# Mutating a minibinder against a DUF3828 protein

The target is a DUF3828 domain-containing protein from Micromonospora.

Target sequence: MIAITSKAVNPRARWLAAGLTGTVLAGMTGCGDEKPAITPSSSPPAASASPQPTADAENAEAEAAALTAYQNYVRSYVAASNKGDYNAKLDRFVADPALLTVRQDLLIKFQQGLVTTGEPVSAPAVSRVDTTWRPFTAEIEDCFDTSGWDVVSKKTGKSARTKGQATRYVVIAQAELFGDGQWRIREVNAQRERSC

Starting minibinder: DDDDDDDDELQEQLDLAEYLLDKMYELLRSLTGDDDDDDFDFEPPDDPDDLYFDPGTDNDIKAAKYQYWVNKKIIKELKEKLKQ

Here is the predicted structure of the unmutated complex.
């Protein structure tokens, strides 16, 4: 019953992991009162005996690496779009199907004489990570603000931005660890009706 | 001179466009199933609201159909330029 709530639409699985927070706190926060007694090895005897520390460390590493891949994706895509680089090499940070749609977008903009100018503001956070099976995966939720990032005609400099389209919205991205050790963004879903 | 270089660049663009067309077709089939297989007869409107999909990527079927159709037009134009 409870496991079902962790998978479907219920984020309560994160609360079950957080329910062991006191135990895992011994790694980072448990040092408040106890660190004077021992050097950083306060973990050896009691509080850190749980198998959880290895999983927690792997999850933290995965979260950081997935977030970095997303930020590199955004930076690289924005740079390519601003330059009008229809053949930018983004495959270090992005994989199909997202790579296909980004390459298609860049080519279409180039052929239509469009570039982007400025920079968006990105506020990503990892909302889920799964290191229980390979390939490791992560979900990123980003408040993506494009109000400072416009699509313009190269020839006239006039905005070609879609009228009435939201400029600040939630983006959900899916990241995956590939066999070469690189995290890549595989899917990006712009949820324009979800303001942030 | 640069005539060979211009044709090479146009050929590179055409090769890329044809590759992306094939891959976009595969994506569209996966998103729409078998119901819409060979009927991508959606004309892009002149209105920028439908012409340009926002700077982010999106798995929207409507946007993907639009991009596919625009890419077919791009291929036709590149082939015409290469004949000149």
């Amino acid at each position: 019953m409870i496991a079902i709530t962790s998978k479907a639409v219920n984020p309560r699985a994160r609360w079950l992991a957080a329910g062991l927070t006191g135990t895992v706190l011994a790694g980072m926060t448990g040092c408040g009162d106890e660190k004077p007694a021992i050097t950083p090895s306060s973990s050896p005897p009691a509080a850190s005996a749980s198998p959880q520390p290895t999983a927690d460390a792997e999850n933290a590493e995965a979260e950081a690496a997935a977030l970095t891949a997303y930020q590199n994706y955004v930076r690289s895509y924005v740079a390519a779009s601003n330059k009008g680089d229809y053949n930018a090499k983004l495959d270090r940070f992005v994989a199909d199907p997202a790579l296909l749609t980004v390459r298609q977008d860049l080519l279409i903009k180039f052929q239509q004489g469009l570039v982007t100018t400025g920079e968006p503001v990105s506020a990503p956070a990892v909302s889920r990570v799964d290191t229980t099976w390979r390939p490791f995966t992560a979900e990123i939720e980003d408040c993506f603000d494009t109000s400072g990032w416009d699509v313009v005609s190269k020839k006239t400099g006039k905005s070609a931005r879609t009228k009435g389209q939201a400029t600040r919205y939630v983006v959900i991205a899916q990241a995956e660890l590939f066999g070469d050790g690189q995290w890549r963004i595989r899917e990006v879903n712009a949820q324009r009706e979800r303001s942030c | 001179d640069d005539d060979d270089d211009d044709d090479d660049e146009l050929q590179e663009q055409l090769d890329l466009a044809e590759y992306l067309l094939d891959k976009m077709y595969e994506l569209l089939r996966s998103l729409t199933g078998d119901d819409d297989d060979d009927d991508f007869d959606f004309e892009p409107p002149d209105d920028p609201d439908d012409l340009y999909f926002d700077p982010g990527t999106d798995n929207d079927i409507k946007a993907a159909k639009y991009q596919y159709w625009v890419n077919k037009k791009i291929i036709k134009e590149l082939k015409e330029k290469l004949k000149q």

All structures and outcomes here are computed predictions, with no measured affinities behind them.

1. The first candidate carries p.Phe53Tyr and p.Leu78Ile. In the starting binder, loop residue Phe53 grazes target Asp105, and Leu78 in helix 2 grazes target Gln111. The pair is predicted to be harmless, and the start remains the running best. Tyr53 finds no lasting partner, while Ile78 stays just within reach of Gln111. The binder shifts, losing contacts from its Pro55 to target Trp149 and from its Asp58 to target Arg192, at no evident cost.

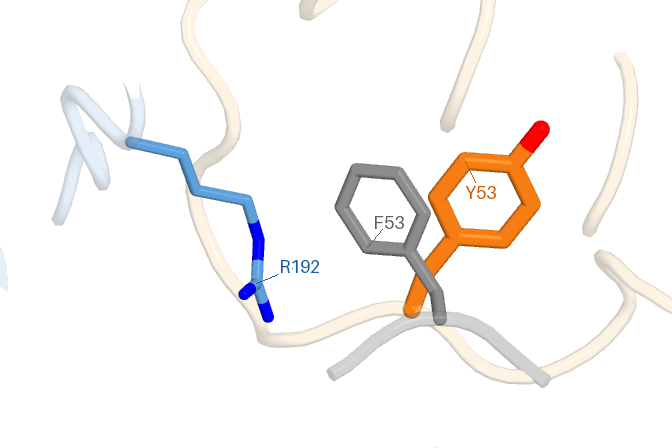
Binder p.Phe53Tyr and target Arg192, with the old side chain gray, the new one orange and the target blue. Throughout, dashed lines are the polar contacts of just the one model drawn; only those that persist from model to model count as bonds in the text.

2. Next come p.Pro55Gly and p.Asn71Lys. Loop residue Pro55 rests against target Trp149 and hydrogen-bonds through its backbone to target Tyr77; Asn71 in helix 2 packs against and hydrogen-bonds to target Gln104. Predicted affinity falls sharply. The binder cannot be placed reliably, so its new contacts are unknown. Glycine may loosen the loop and lysine may be too long for the asparagine's site, but their effects cannot be separated.

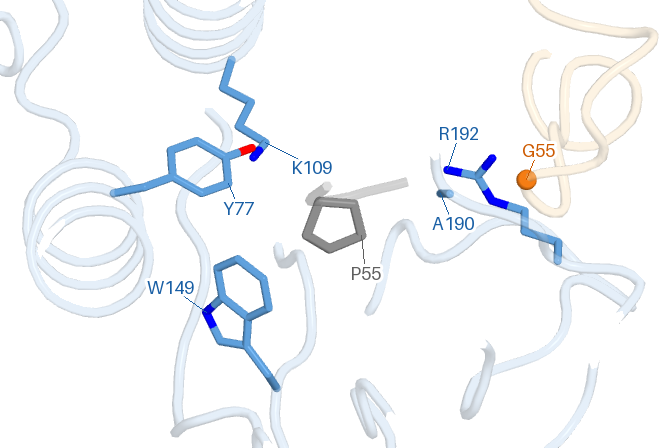
Binder p.Pro55Gly, overlaid on the earlier pose, with target Tyr77, Trp149 and Arg192.

3. This candidate combines p.Leu20Met and p.Thr57Leu. Leu20 in helix 1 lies against target Arg103 and Gln104, and loop residue Thr57 against target Thr101 and Val102. It comes out far behind in the prediction. The binder docks differently: Met20 keeps both partners and adds target Leu100, while Leu57 holds no stable contact. A longer side chain at 20 or a bulkier one at 57 may fit the original arrangement poorly.

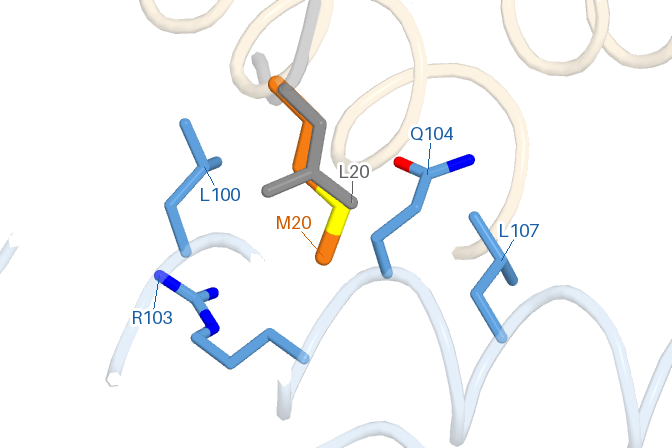
Binder p.Leu20Met with target Leu100, Arg103, Gln104 and Leu107, the old binder overlaid on the new pose.

4. The mutations p.Glu9Ile and p.Ala17Ile both fall in helix 1, where Glu9 brushes target Tyr86 and Ala17 brushes target Leu107. Together they are expected to reduce affinity greatly. No dependable model of the complex emerges, so contacts cannot explain the loss. Isoleucine branches close to the backbone and might crowd the interface or unsettle the helix.

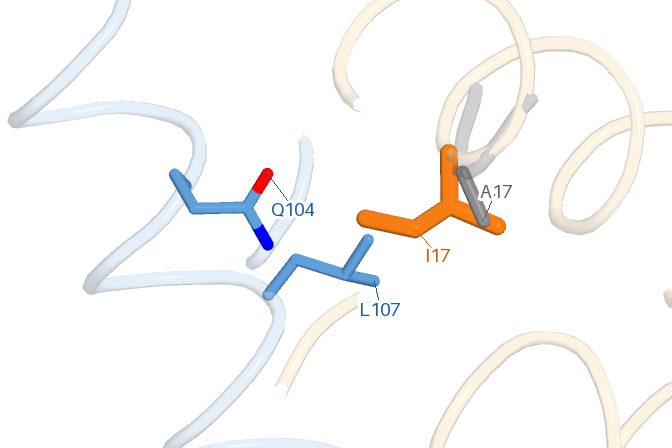
Binder p.Ala17Ile, overlaid on the earlier pose, with target Gln104 and Leu107.

5. Here p.Tyr19Glu accompanies p.Pro45Asp. Tyr19 in helix 1 only skims target Arg103, and loop residue Pro45 has no lasting target contact. Predicted affinity rises, and both mutations enter the running best. Glu19 forms a salt bridge with Arg103, while Asp45 remains without a partner. The binder shifts, bringing its Leu16 against target Asn87 and its Lys23 near the similarly charged Arg103. The new charge pair is a plausible reason for the gain, though Asp45 may also contribute.

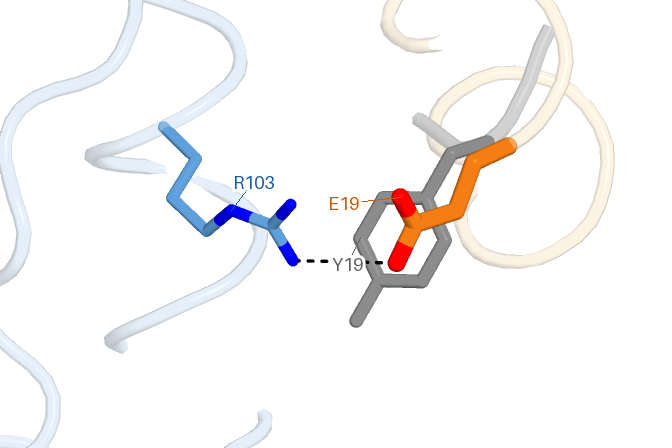
Binder p.Tyr19Glu with target Arg103, the old binder overlaid on the new pose.

6. The loop receives p.Glu43Asp and p.Thr57Ser. Glu43 has no regular partner on the target, and Thr57 now only grazes target Ala190. Predicted affinity is about level, so neither is kept. Neither new residue engages the target steadily, although a shift brings binder Leu78 against target Gln111. These conservative changes probably have little contact to disrupt.

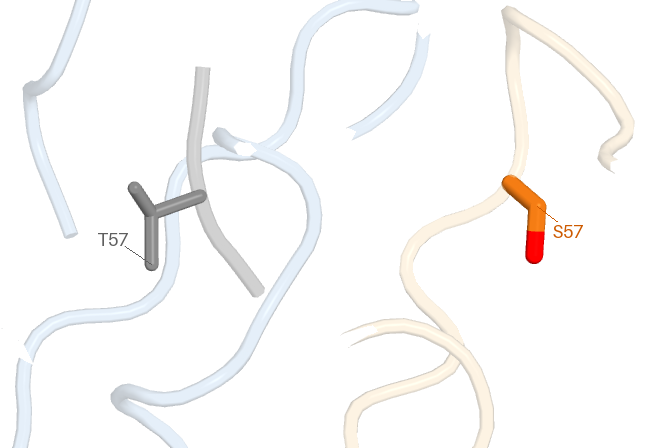
Binder p.Thr57Ser, the old binder overlaid on the new pose, with no target residue near enough to draw.

7. The mutations p.Asp37Glu and p.Asn59Phe replace two loop residues that lack stable target contacts. They are expected neither to help nor to hurt, and the running best stands. Glu37 stays unengaged, but Phe59 packs against target Pro97 and Glu187 and makes a backbone-to-backbone hydrogen bond with target Val188. Binder Asp58 also bonds to the backbone of target Ala190. The contacts do not explain why these additions bring no gain.

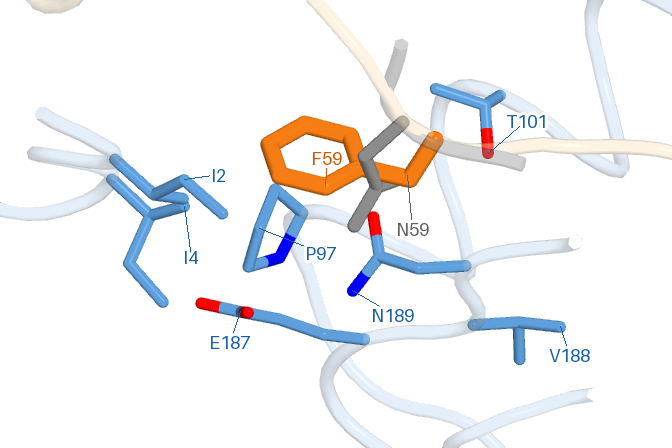
Binder p.Asn59Phe with target residues including Pro97, Glu187 and Val188.

8. This candidate pairs p.Asp50Tyr with p.Gly56Glu in the loop, where Asp50 has no settled contact and Gly56 lightly touches target Arg192. It comes out roughly even in the prediction and is set aside. Tyr50 merely brushes target Trp15, and Glu56 forms no lasting contact, even with the oppositely charged Arg192. Neither seems to engage enough to matter.

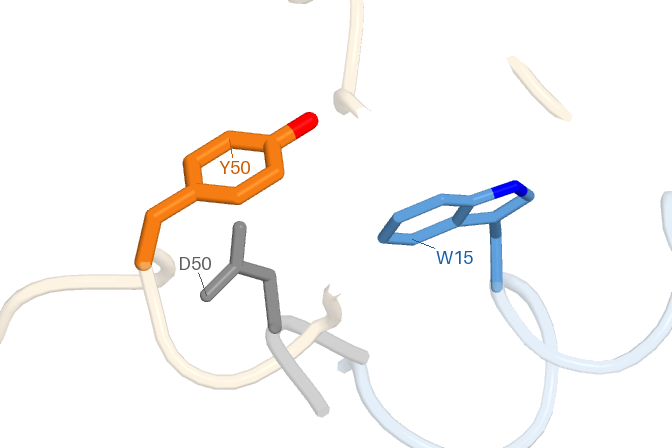
Binder p.Asp50Tyr with target Trp15, the old binder overlaid on the new pose.

9. In helix 1, p.Leu20Met returns with p.Lys23Glu. Leu20 sits against target Arg103, Gln104 and Leu107; Lys23 rests on target Leu100, close to the positive charge of Arg103. The pair is expected to hurt. Met20 keeps the same partners, and Glu23 keeps Leu100 while gaining a salt bridge to Arg103, so the contacts do not account for the loss. Methionine, shared with candidate 3, may fit less snugly than leucine, but neither candidate isolates it.

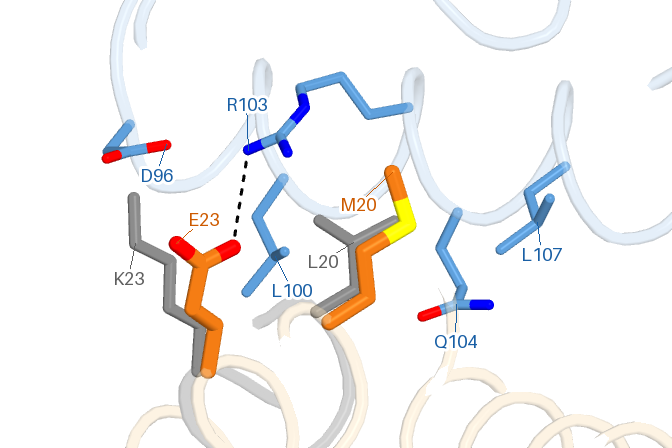
Binder p.Leu20Met and p.Lys23Glu with target Leu100, Arg103, Gln104 and Leu107.

10. The mutations are p.Leu20Val and p.Asp54Thr. Leu20 covers target Arg103, Gln104 and Leu107, and loop residue Asp54 forms a salt bridge with target Arg192. The combination is predicted to be very harmful. Val20 touches target Leu100 and Gln104, and Thr54 hydrogen-bonds to Arg192. Some contacts appear elsewhere, but binder Leu16 leaves target Asn87 and Leu107, and binder Asn71 loses its hydrogen bond to Gln104. The shorter valine may reseat the helices unfavorably, though Thr54 could share the blame.

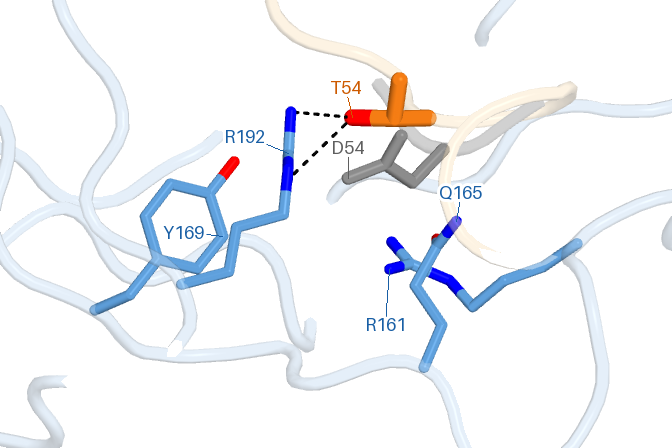
Binder p.Asp54Thr with target Arg161, Gln165, Tyr169 and Arg192.

11. Next, p.Leu51Phe joins p.Asn71Arg. The backbone of loop residue Leu51 hydrogen-bonds to target Thr162, while Asn71 packs against and bonds to target Gln104. Predicted affinity falls steeply. Phe51 only skims target Thr162 and Gln165. Arg71 bonds to target Gln104 and Gln111 and touches Leu107, but binder Gln67 and Ile74 lose their packing against target Gln104 and Ile108, respectively. The long arginine may displace helix 2, and the lost loop bond may matter too.

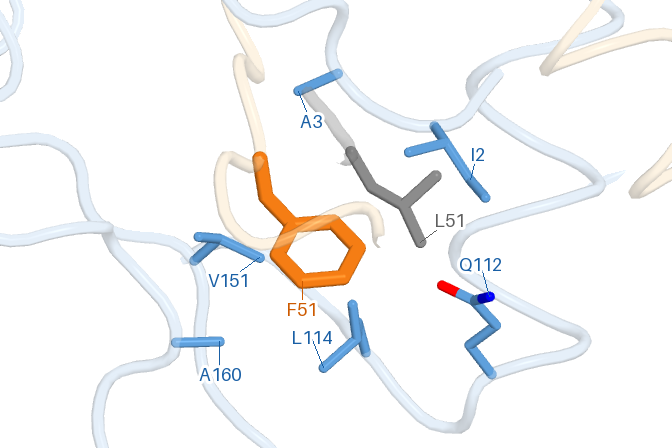
Binder p.Leu51Phe with target residues including Leu114, Val151 and Ala160, the old binder overlaid on the new pose.

12. This candidate carries p.Leu31Ala and p.Asp54Phe. Leu31 in helix 1 has no consistent target contact, whereas Asp54 pairs with target Arg192. The mutations are predicted to be harmless, and the running best is unchanged. Ala31 is likewise unengaged, Phe54 just grazes Arg192, and binder Leu78 settles against target Gln111. The salt bridge at 54 thus appears dispensable, which casts more suspicion on Val20 in candidate 10.

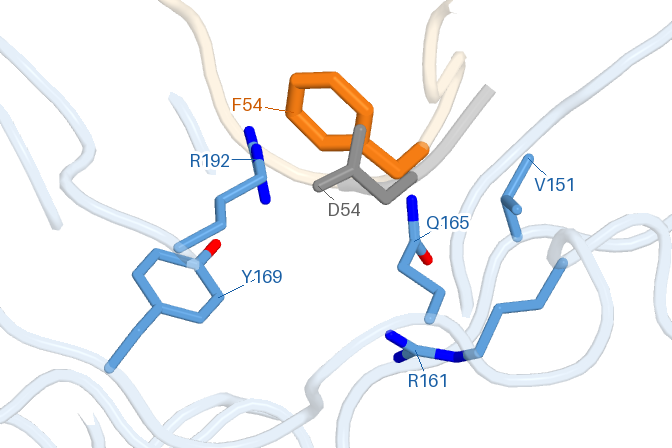
Binder p.Asp54Phe with target residues including Gln165, Tyr169 and Arg192.

13. The mutations p.Lys23Val and p.Asn71Ser shorten one side chain in each helix. Lys23 lies on target Leu100 near Arg103, and Asn71 both touches and bonds to target Gln104. The candidate comes out far behind in the prediction. Val23 retains Leu100, and Ser71 retains the hydrogen bond but not the packing. Binder Gln67 also stops packing against Gln104, and binder Leu16 leaves target Asn87. Looser packing around Gln104 is one possible cause; valine's poor fit to a helix is another.

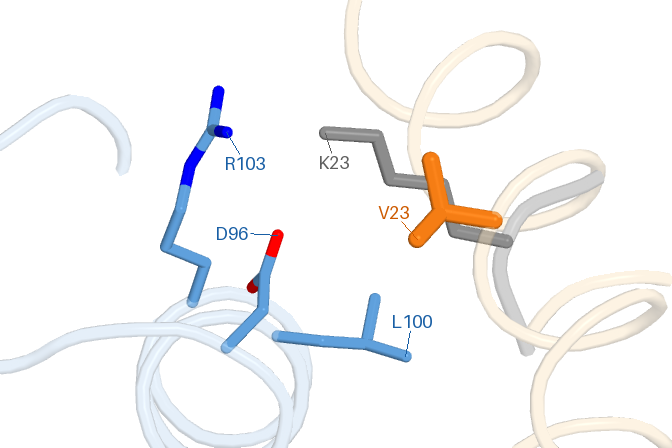
Binder p.Lys23Val with target Asp96, Leu100 and Arg103.

14. In the loop, p.Phe53Tyr is combined with p.Gly56Phe. Phe53 now brushes target Val151 and Gln165, and Gly56 brushes target Arg192. The pair is expected to enhance affinity and joins the running best. Phe56 nestles among target Tyr73, Tyr77, Phe144, Trp149, Val171, Val188 and Ala190, its backbone bonding to Arg192. Tyr53 packs against target Leu114 and Ala160, with backbone hydrogen bonds to Thr162 and Gln165. Binder Pro55 gains backbone bonds to target Tyr77 and Lys109. Filling a hydrophobic pocket, as neither glycine nor glutamate could, is a likely reason. Tyr53 brings no gain in candidate 1, but its new contacts mean it may share the credit here.

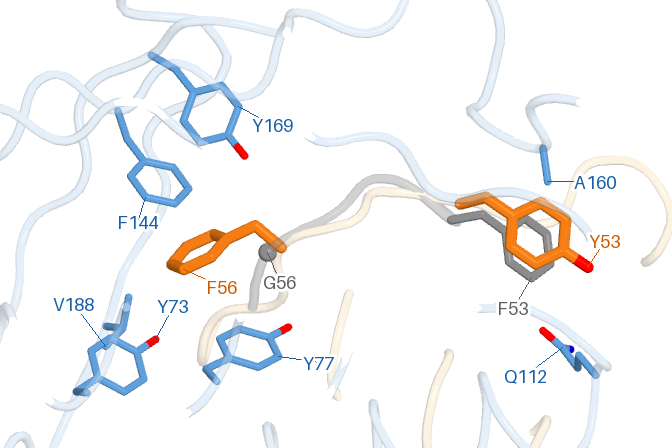
Binder p.Phe53Tyr and p.Gly56Phe with target residues including Tyr73, Tyr77, Phe144, Ala160 and Val188.

15. Here the mutations are p.Glu12Lys and p.Val70Leu. Glu12 in helix 1 hydrogen-bonds to target Tyr86, and Val70 in helix 2 rests on target Ile108. Predicted affinity holds about steady, and neither is carried forward. Lys12 only grazes Tyr86, while Leu70 keeps Ile108. New hydrogen bonds from binder Glu9 to Tyr86 and from binder Tyr53 to target Gln112 may offset the lost one.

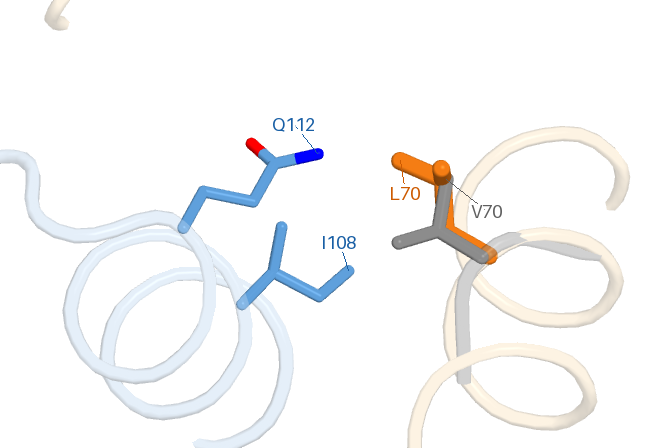
Binder p.Val70Leu with target Ile108 and Gln112.

16. Helix 1 receives p.Glu12Phe and p.Leu16Ile. Glu12 bonds to target Tyr86, and Leu16 touches target Tyr86, Asn87 and Leu107. The prediction is essentially a tie, leaving the running best in place. Both new residues pack against Tyr86 and Asn87, but Ile16 misses Leu107 and binder Met24 loses target Thr101. The added aromatic packing may balance those losses.

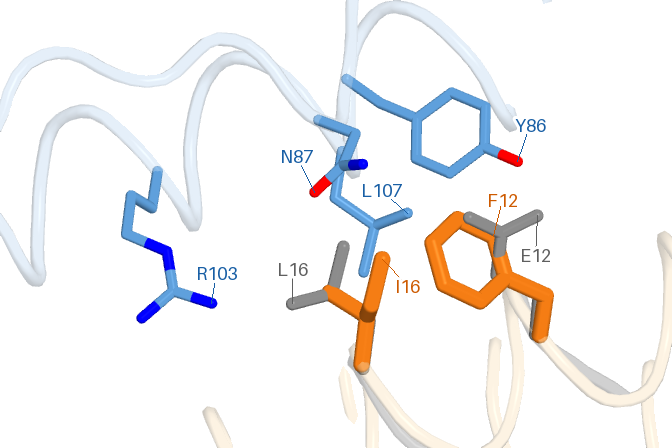
Binder p.Leu16Ile and p.Glu12Phe with target Tyr86, Asn87, Arg103 and Leu107.

The best design overall is candidate 14, which carries p.Tyr19Glu, p.Pro45Asp, p.Phe53Tyr and p.Gly56Phe. It comes out ahead of the start in the prediction, and its interface is modelled with confidence.

Final sequence: DDDDDDDDELQEQLDLAEELLDKMYELLRSLTGDDDDDDFDFEPDDDPDDLYYDPFTDNDIKAAKYQYWVNKKIIKELKEKLKQ

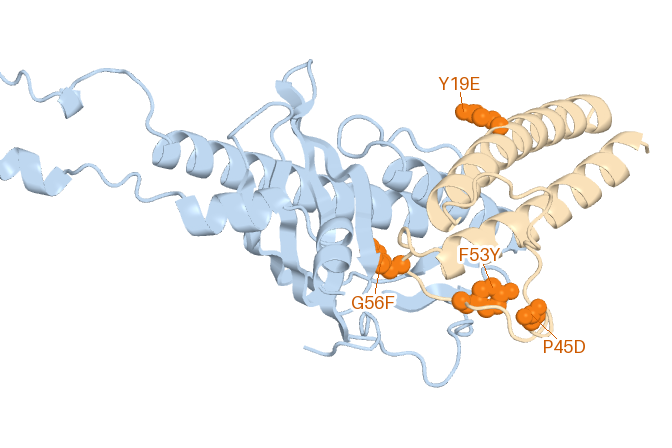
The final complex, with the target pale blue, the binder pale orange and side chains that differ from the start as orange spheres.

The predictions favor a binder that holds this target with two helices and the loop between them. In helix 1, hydrophobic Leu16, Leu20, Met24 and Leu27 cover the target helix from Pro97 to Leu107, and an acidic residue at 19 meets target Arg103. In helix 2, Gln67 and the compact amide of Asn71 fit around target Gln104, while aliphatic residues at 70 and 74 cover target Ile108. The favored loop has Tyr53, Pro55 and a phenylalanine at 56 in the target's aromatic pocket, with binder Asp54 and Asp58 pairing with target Arg192.

Binder positions 12, 16, 54, 59 and 70 each tolerate at least one substitution, though extra contacts alone do not ensure a predicted gain. The predictions argue against replacing Leu20, Lys23 or Asn71, even to relieve the like charges at 23, and against the combinations containing Gly55, Leu57, Phe51 or isoleucines at 9 and 17. Because the mutations all come in pairs, these warnings are firmest for Leu20 and Asn71, where both longer and shorter replacements appear only in candidates predicted to bind worse.